# Fitting a nanobody to a muconolactone Delta-isomerase family protein

A patch of methionines, valines and aromatic rings offers a binder plenty of greasy surface, but few polar groups to fix its orientation. That was the problem posed by this site on a muconolactone Delta-isomerase family protein from Aurantimicrobium, where helices and strands bring such side chains together near a glutamate and a lysine. The binder was a 118-residue nanobody, mutated in a series of variants, each built on and compared with the current lead. All structures and effects on binding here are a model's predictions, and none was measured.

The target sequence, possibly one domain of the full protein: MSEFMVISTFKPGTDMSDVMKVVEEEKLKVKELQAAGRMGQIFLAVPQGKVFINLDAEDAVAAEAAVKELPMSAWWDLEVFTLSGKA

The starting nanobody: EVQLVESGGGLVQPGGSLRLSCTASGMISGLNVMGWYRQAPGNQRELAATINNDGVTKYADSVKGRFTISRDKNTVYLQMNSLKPEDTAVYYCHLFELAYLGGAKTYWGQGTQVTVSS

The predicted pose of the binder on its target:
Amino acid sequence: MSEFMVISTFKPGTDMSDVMKVVEEEKLKVKELQAAGRMGQIFLAVPQGKVFINLDAEDAVAAEAAVKELPMSAWWDLEVFTLSGKA
Amino acid sequence: EVQLVESGGGLVQPGGSLRLSCTASGMISGLNVMGWYRQAPGNQRELAATINNDGVTKYADSVKGRFTISRDKNTVYLQMNSLKPEDTAVYYCHLFELAYLGGAKTYWGQGTQVTVSS
Repeated sequence: MSEFMVISTFKPGTDMSDVMKVVEEEKLKVKELQAAGRMGQIFLAVPQGKVFINLDAEDAVAAEAAVKELPMSAWWDLEVFTLSGKA
Repeated sequence: EVQLVESGGGLVQPGGSLRLSCTASGMISGLNVMGWYRQAPGNQRELAATINNDGVTKYADSVKGRFTISRDKNTVYLQMNSLKPEDTAVYYCHLFELAYLGGAKTYWGQGTQVTVSS
């Protein structure tokens, strides 16, 4: 298991009314993944439309796949970073 | 907290024009919709025009071709041309934003009276 940060950015042209339809499903899925120890803290850069998601996963592909379980990932561009440690 | 500051209402003759403005103060989400709703006496509040953070607009059928909404960052403008007595209403600036799991938040201005005299 390794630690990752996945940076999720809402794509240009995202229709907020569509995203709103899945907010409750998103909340439930985040709670599920956090309870399972697969997802850690989530940080928001709200004015920039970015969501920073900490994950524990076997590799970067698995980290990305875990984020894609979130309904809102349908509107995200993802960047995956392997974390080497804390400063 | 976000506050909406509206201006531009007033009294005009039929066929006249008015320009409304609204500025959102404070930090707002990059995923938002701003615009105007209106409420005539005895009616429910209804959408007039909205514009999202990417500049995509929506208009009520009753105002299409006469009203134009535009946006410069956190300030929205409603150009109202060819005004009719039935456009008489209180016009409320509206902000709708999504803060991820913080949910959706809705803000309303205090309202600006537009009166089109017959």

Residues are numbered sequentially along each chain, without an antibody numbering scheme. At the start, the binder's CDR1 loop lay against the target's Phe10, Met16, Val46 and Pro47, and CDR2 reached the target's loop at Gly13. CDR3 covered the helical stretch from Met16 to Val30 and the neighbouring strands.

## CDR1 beside the target's Phe10

Mutating the binder's Leu31 to Tyr gave a predicted loss. The leucine had packed against the target's Phe10 and Met16, whereas the tyrosine variant could not be placed on the target with confidence. A larger, more rigid side chain may have been hard to accommodate there.

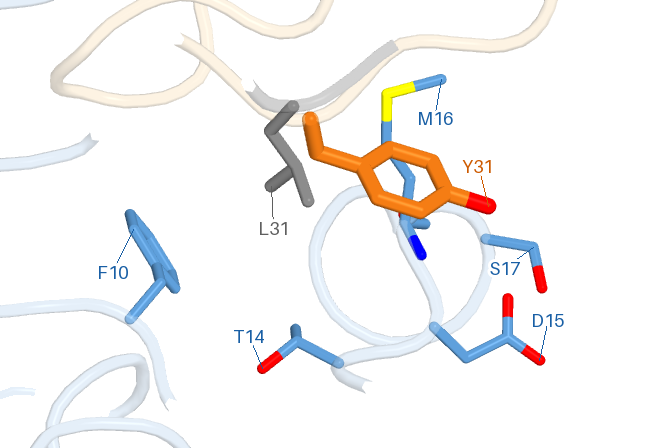
Leu31 to Tyr laid onto the earlier design's pose, with the old side chain in gray, the new one in orange, and target residues including Phe10, Thr14 and Met16 in blue. Each close-up shows one of several predicted models, with close polar atoms joined by dashes; some don't hold up in repeat predictions, and the text doesn't count them.

Leu31 to Phe was also predicted to impair binding, and again no reliable pose emerged. Phenylalanine lacks tyrosine's hydroxyl, so the shared difficulty was probably the ring itself, in a space that suited a branched aliphatic side chain.

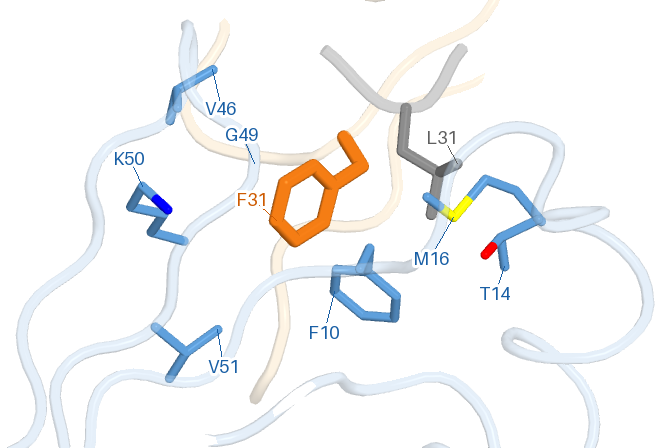
Leu31 to Phe, shown with the target's Phe10, Met16, Val46 and Gly49.

## CDR3 between helix and strands

Changing the binder's Leu101 to Asn brought a predicted loss. Leucine had rested on the target's Glu26, Lys27 and Val30, and with asparagine the pose became uncertain. The charged neighbours might seem to invite a polar partner, but glutamate and lysine both have hydrocarbon stems, which together with valine plausibly made a nonpolar seat.

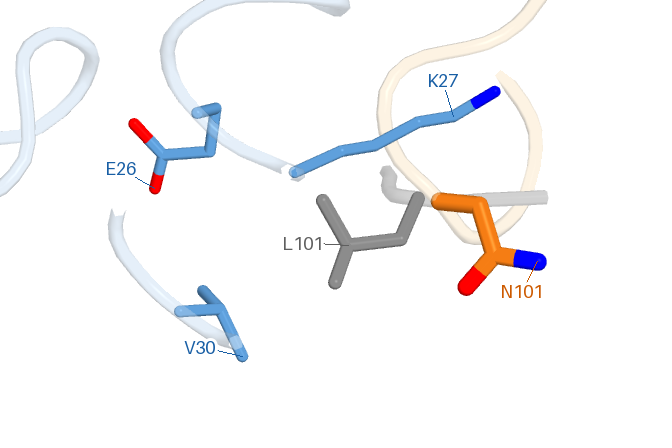
Leu101 to Asn laid onto the earlier design's pose, beside the target's Glu26, Lys27 and Val30.

The binder's Tyr100 to Val was predicted to weaken binding. Tyrosine had hydrogen-bonded to the target's Glu26 while packing against that residue and Ile42, Leu44, Val51, Met72 and Trp76. The valine variant had no dependable pose. Valine could presumably neither fill this hydrophobic pocket nor reach the glutamate, though the mutation did not separate those roles.

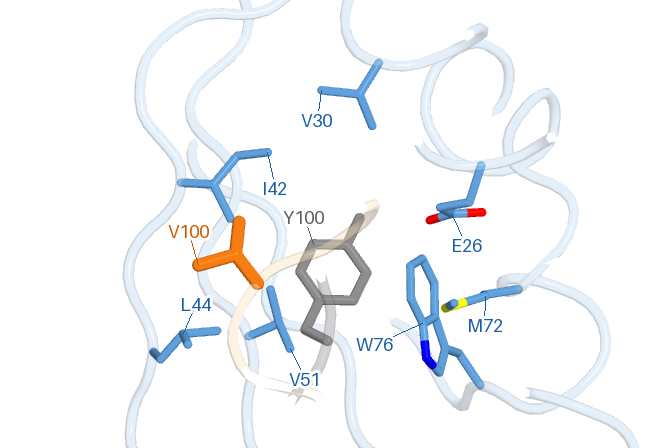
Tyr100 to Val among the target's Glu26, Ile42, Leu44, Val51, Met72 and Trp76.

Next door, Ala99 to Ile produced a predicted gain. The binder's alanine had made no steady contact, while isoleucine reached the target's Val46. In CDR1, Gly30 also added a backbone hydrogen bond with the target's Pro47 to its existing one with Val46. The longer side chain likely covered spare hydrophobic surface and may have steadied the adjacent loop. This variant became the current lead.

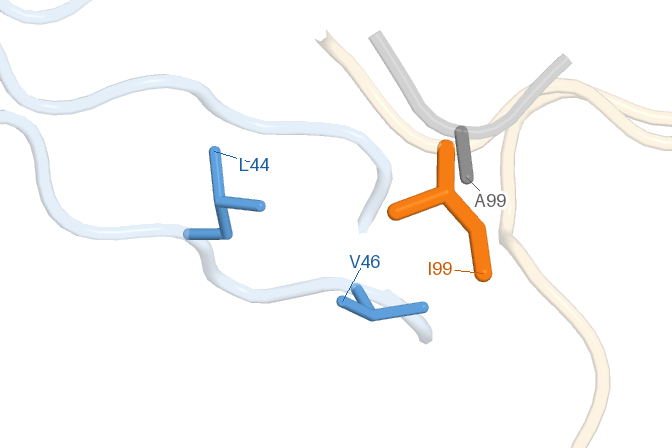
Ala99 to Ile, with the target's Leu44 and Val46.

## Around the target's Phe10 and Met16

Leu31 to Tyr, tried on the lead carrying Ile99, gave a large predicted loss. Leucine's packing against the target's Phe10 and Met16 again gave way to an unresolved pose, so the added contact in CDR3 had apparently made the ring no easier to fit.

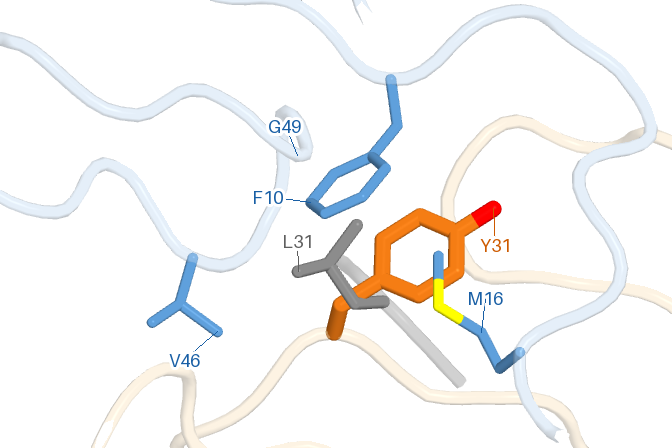
Leu31 to Tyr near the target's Phe10, Met16, Val46 and Gly49.

Combining Leu31 to Tyr with Tyr100 to Phe was predicted to impair binding severely. The model found no convincing placement for this variant. Phenylalanine could not have kept the hydrogen bond from position 100 to the target's Glu26, but Tyr31 alone had already caused a large loss, so the cost of the missing hydroxyl remained unknown.

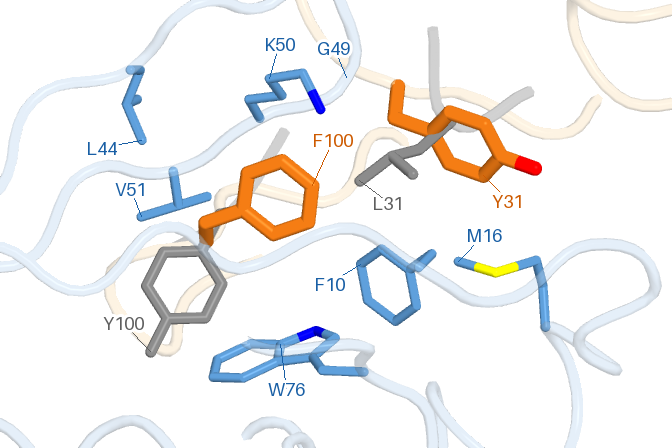
Tyr100 to Phe and Leu31 to Tyr, with target residues including Phe10, Met16, Leu44, Val51 and Trp76.

The binder's Leu98 to Phe was predicted to improve binding. In the current lead, leucine touched the target's Val19 and Met20; phenylalanine kept those contacts and extended to Phe10, Met16 and Met72. Flexible methionines mould well around aromatic rings, and this ring seems to have filled a hollow that leucine only partly occupied. The binder's Leu31 lost its contact with Met16 in the process. Phe98 was carried forward with Ile99.

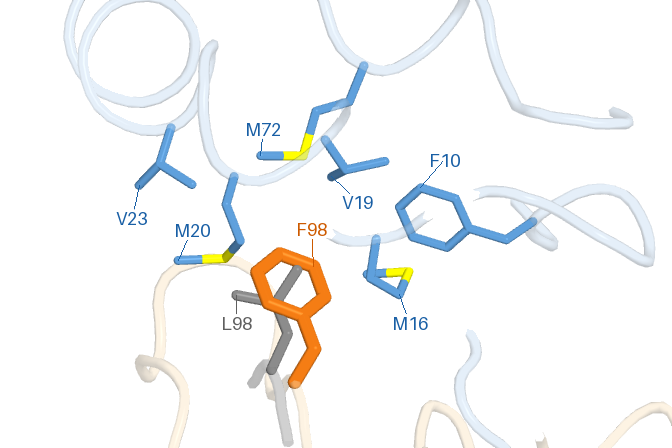
Leu98 to Phe among the target's Phe10, Met16, Val19, Met20, Val23 and Met72.

On this new lead, Leu31 to Tyr once more caused a large predicted loss, this time with a pose to examine. Leucine had been touching the target's Phe10 and Gly49. Tyrosine kept both and added Met16, and the binder's Val56 picked up the target's Pro12. However, the binder's Met27 came off Pro47, and Gly30 lost its backbone hydrogen bonds with Val46 and Pro47. The ring appears to have made room for itself by pushing CDR1 off the target, which would fit the other results for aromatics at this position.

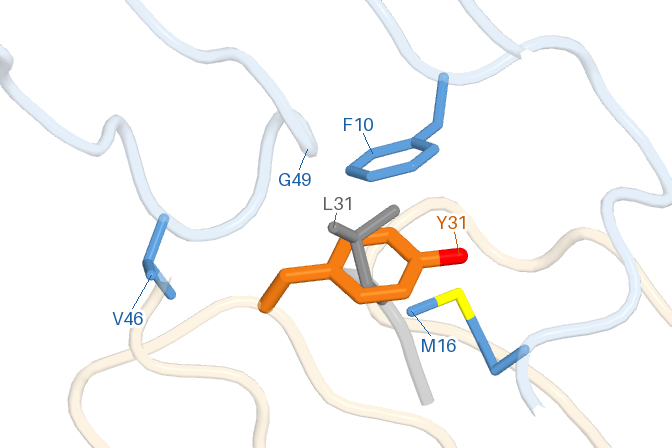
Leu31 to Tyr, drawn with the target's Phe10, Met16, Val46 and Gly49.

## CDR2 and the rim of the site

A predicted loss followed the mutation of the binder's Asn53 to Tyr. Asparagine had no lasting contact, and tyrosine found one with the target's Gly49. Yet the packing of the binder's Met27 on Pro47 disappeared, as did the backbone bonds from Gly30 to Val46 and Pro47. As with Tyr31, a new side-chain contact seems to have been poor compensation for unseating CDR1.

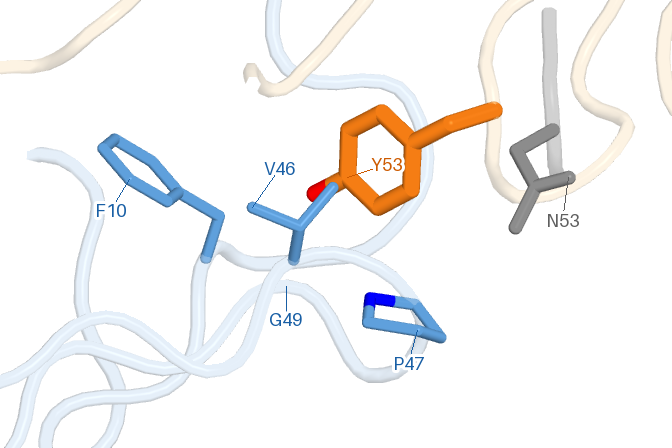
Asn53 to Tyr beside the target's Phe10, Val46, Pro47 and Gly49.

In CDR3, Ala104 to Leu was predicted to impair binding. Both side chains packed against the target's Met20, so the extra bulk found no new partner, while the binder's Leu101 lost contact with Glu26. The larger residue may have nudged the loop out of place along the helix.

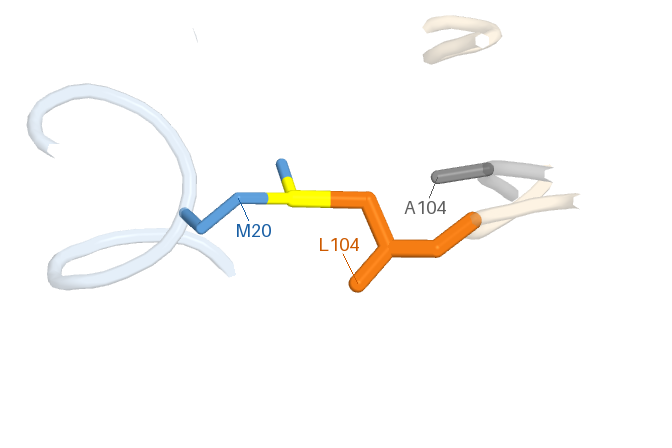
Ala104 to Leu next to the target's Met20.

Thr57 to Ile, in the binder's CDR2, left predicted binding essentially unchanged. Neither residue made steady contact with the target, so the added hydrophobicity presumably had nothing to act on. The current lead kept its threonine.

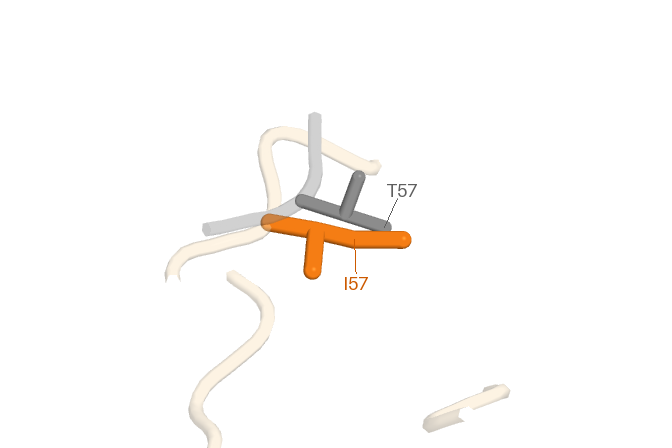
Thr57 to Ile, with no target residue close enough to be drawn.

## The loops facing the target's Pro47 and Gly13

The binder's Ser29 to Gly also made little predicted difference. Serine had only grazed the target's Val46 and Pro47, and glycine just brushed Pro47. Elsewhere, the binder's Leu31 traded Gly49 for Thr14, Asp54 came away from Pro12, and Phe96 left Met20. These peripheral shifts apparently mattered little in sum, and the mutation was not kept.

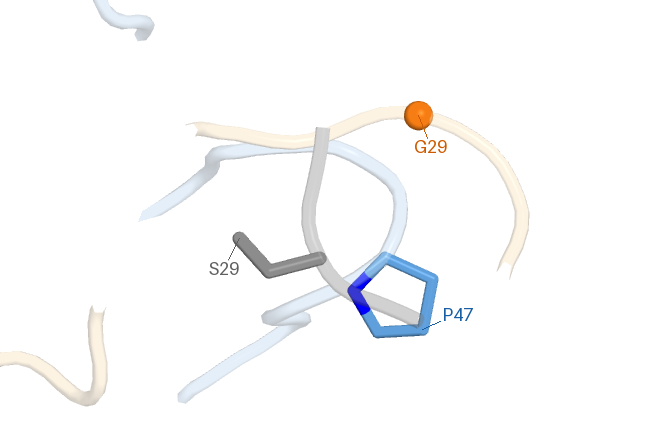
Ser29 to Gly near the target's Pro47, with the old binder laid onto the new pose.

Mutating the binder's Gly30 to Gln resulted in a predicted loss. Glutamine retained the backbone hydrogen bond with the target's Val46 and packed against Gln48 and Gly49, but gave up the bond with Pro47. Its polar side chain may have suited this spot poorly, although the contacts alone did not establish the cause.

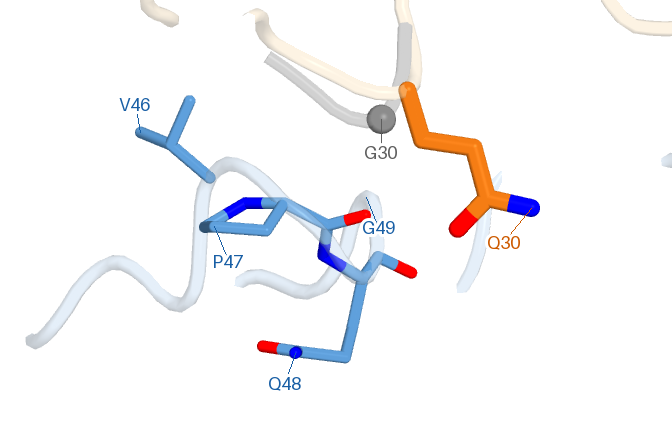
Gly30 to Gln alongside the target's Val46, Pro47, Gln48 and Gly49.

The binder's Asp54 to Thr was likewise predicted to impair binding. Aspartate had packed against the target's Pro12 and hydrogen-bonded to the backbone of Gly13, and threonine kept only the hydrogen bond. Since the Pro12 contact had also vanished harmlessly in the Gly29 variant, its loss was an incomplete explanation. Aspartate's charge or shape may have mattered too.

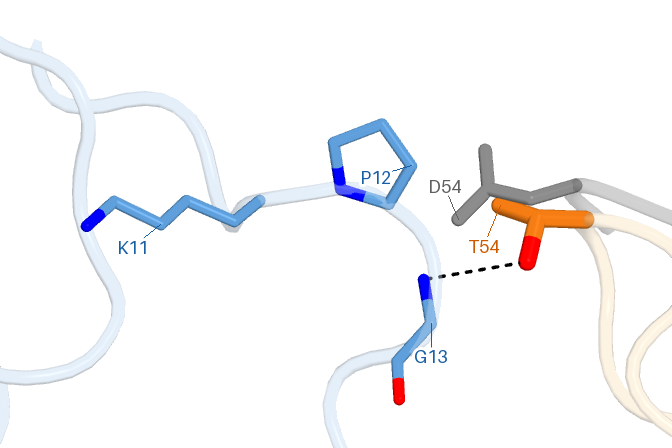
Asp54 to Thr beside the target's Lys11, Pro12 and Gly13.

## CDR1 and CDR3 together

Pairing Gly30 to Asp with Tyr100 to Phe led to a large predicted loss. The binder could no longer be positioned reliably, leaving no contacts to compare with Gly30's backbone bonds or Tyr100's pocket. A charge beside the target's Val46 and Pro47 could have been costly, as could removing the hydroxyl that bonded to Glu26. Neither mutation was tried alone, so the blame could not be divided.

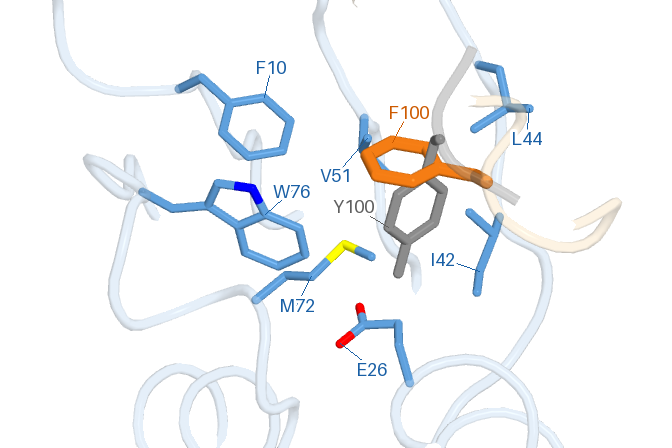
Tyr100 to Phe, with the target's Phe10, Glu26, Ile42, Leu44, Val51, Met72 and Trp76.

Gly30 to Ile together with Phe96 to Glu gave a large predicted gain. The binder's Ile30 kept the backbone hydrogen bond with the target's Val46 but not the one with Pro47. Glu96 still touched the target's Met16, without phenylalanine's contact with Met20. Nearby, the binder's Ser29 settled against Val46, Leu31 moved from Gly49 to Thr14, and Asp54 left Pro12.

These contacts did not account for so large a gain. Isoleucine's branching might have stiffened CDR1 in a useful shape, or glutamate might have suited a partly exposed position, but neither mutation was isolated. The result did suggest that the bond with Pro47 was dispensable, and so was unlikely to be the whole explanation for the loss with Gln30. Both mutations were kept.

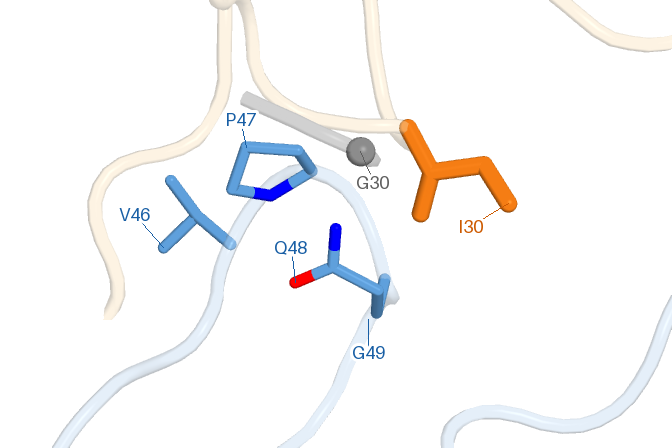
Gly30 to Ile beside the target's Val46, Pro47, Gln48 and Gly49.

## The assembled interface

That double variant was the best design overall. It differed from the start by Gly30 to Ile, Phe96 to Glu, Leu98 to Phe and Ala99 to Ile, with a large predicted gain in binding and a confidently modelled interface.

The final sequence: EVQLVESGGGLVQPGGSLRLSCTASGMISILNVMGWYRQAPGNQRELAATINNDGVTKYADSVKGRFTISRDKNTVYLQMNSLKPEDTAVYYCHLEEFIYLGGAKTYWGQGTQVTVSS

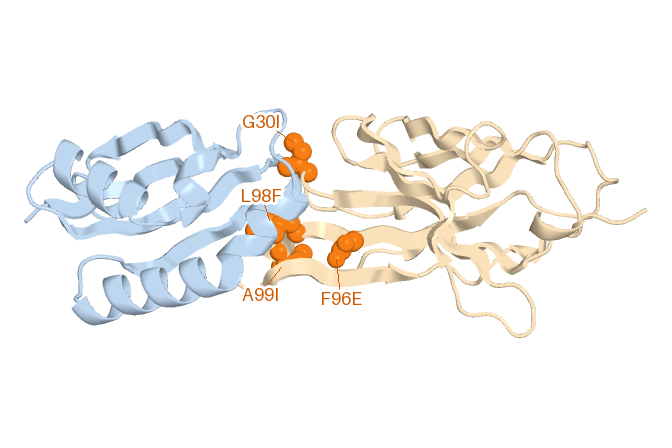
The whole final complex, with the target in pale blue, the binder in pale orange, and side chains that differ from the start as orange spheres.

## What this target wants from a binder

The predictions favor a hydrophobic CDR3 with an aromatic core. Phenylalanine at binder position 98 spanned the target's Phe10, Met16, Val19, Met20 and Met72. Tyrosine at 100 occupied the pocket of Ile42, Leu44, Val51, Met72 and Trp76 while hydrogen-bonding to Glu26. Around them, the favored residues were leucine at 101 against Glu26, Lys27 and Val30, a small alanine at 104 beside Met20, and isoleucine at 99, although its contact with Val46 was not a steady feature of the final model.

In CDR1, the predictions favor leucine at 31 against the target's Phe10, Met27 against Pro47, and a backbone hydrogen bond from position 30 to Val46. Ile30 and Glu96 were supported only as a pair. In CDR2, aspartate was preferred to threonine at 54, while the mutations at 57 and at CDR1 position 29 mattered little.

The modelled outcomes argue against aromatic rings at binder position 31, tyrosine at 53, glutamine at 30, a small side chain at 100, a polar one at 101 and extra bulk at 104. Larger side chains were predicted to help where they appeared to fill unused hydrophobic space, and to hurt where they loosened CDR1's hold on the target's Val46 and Pro47.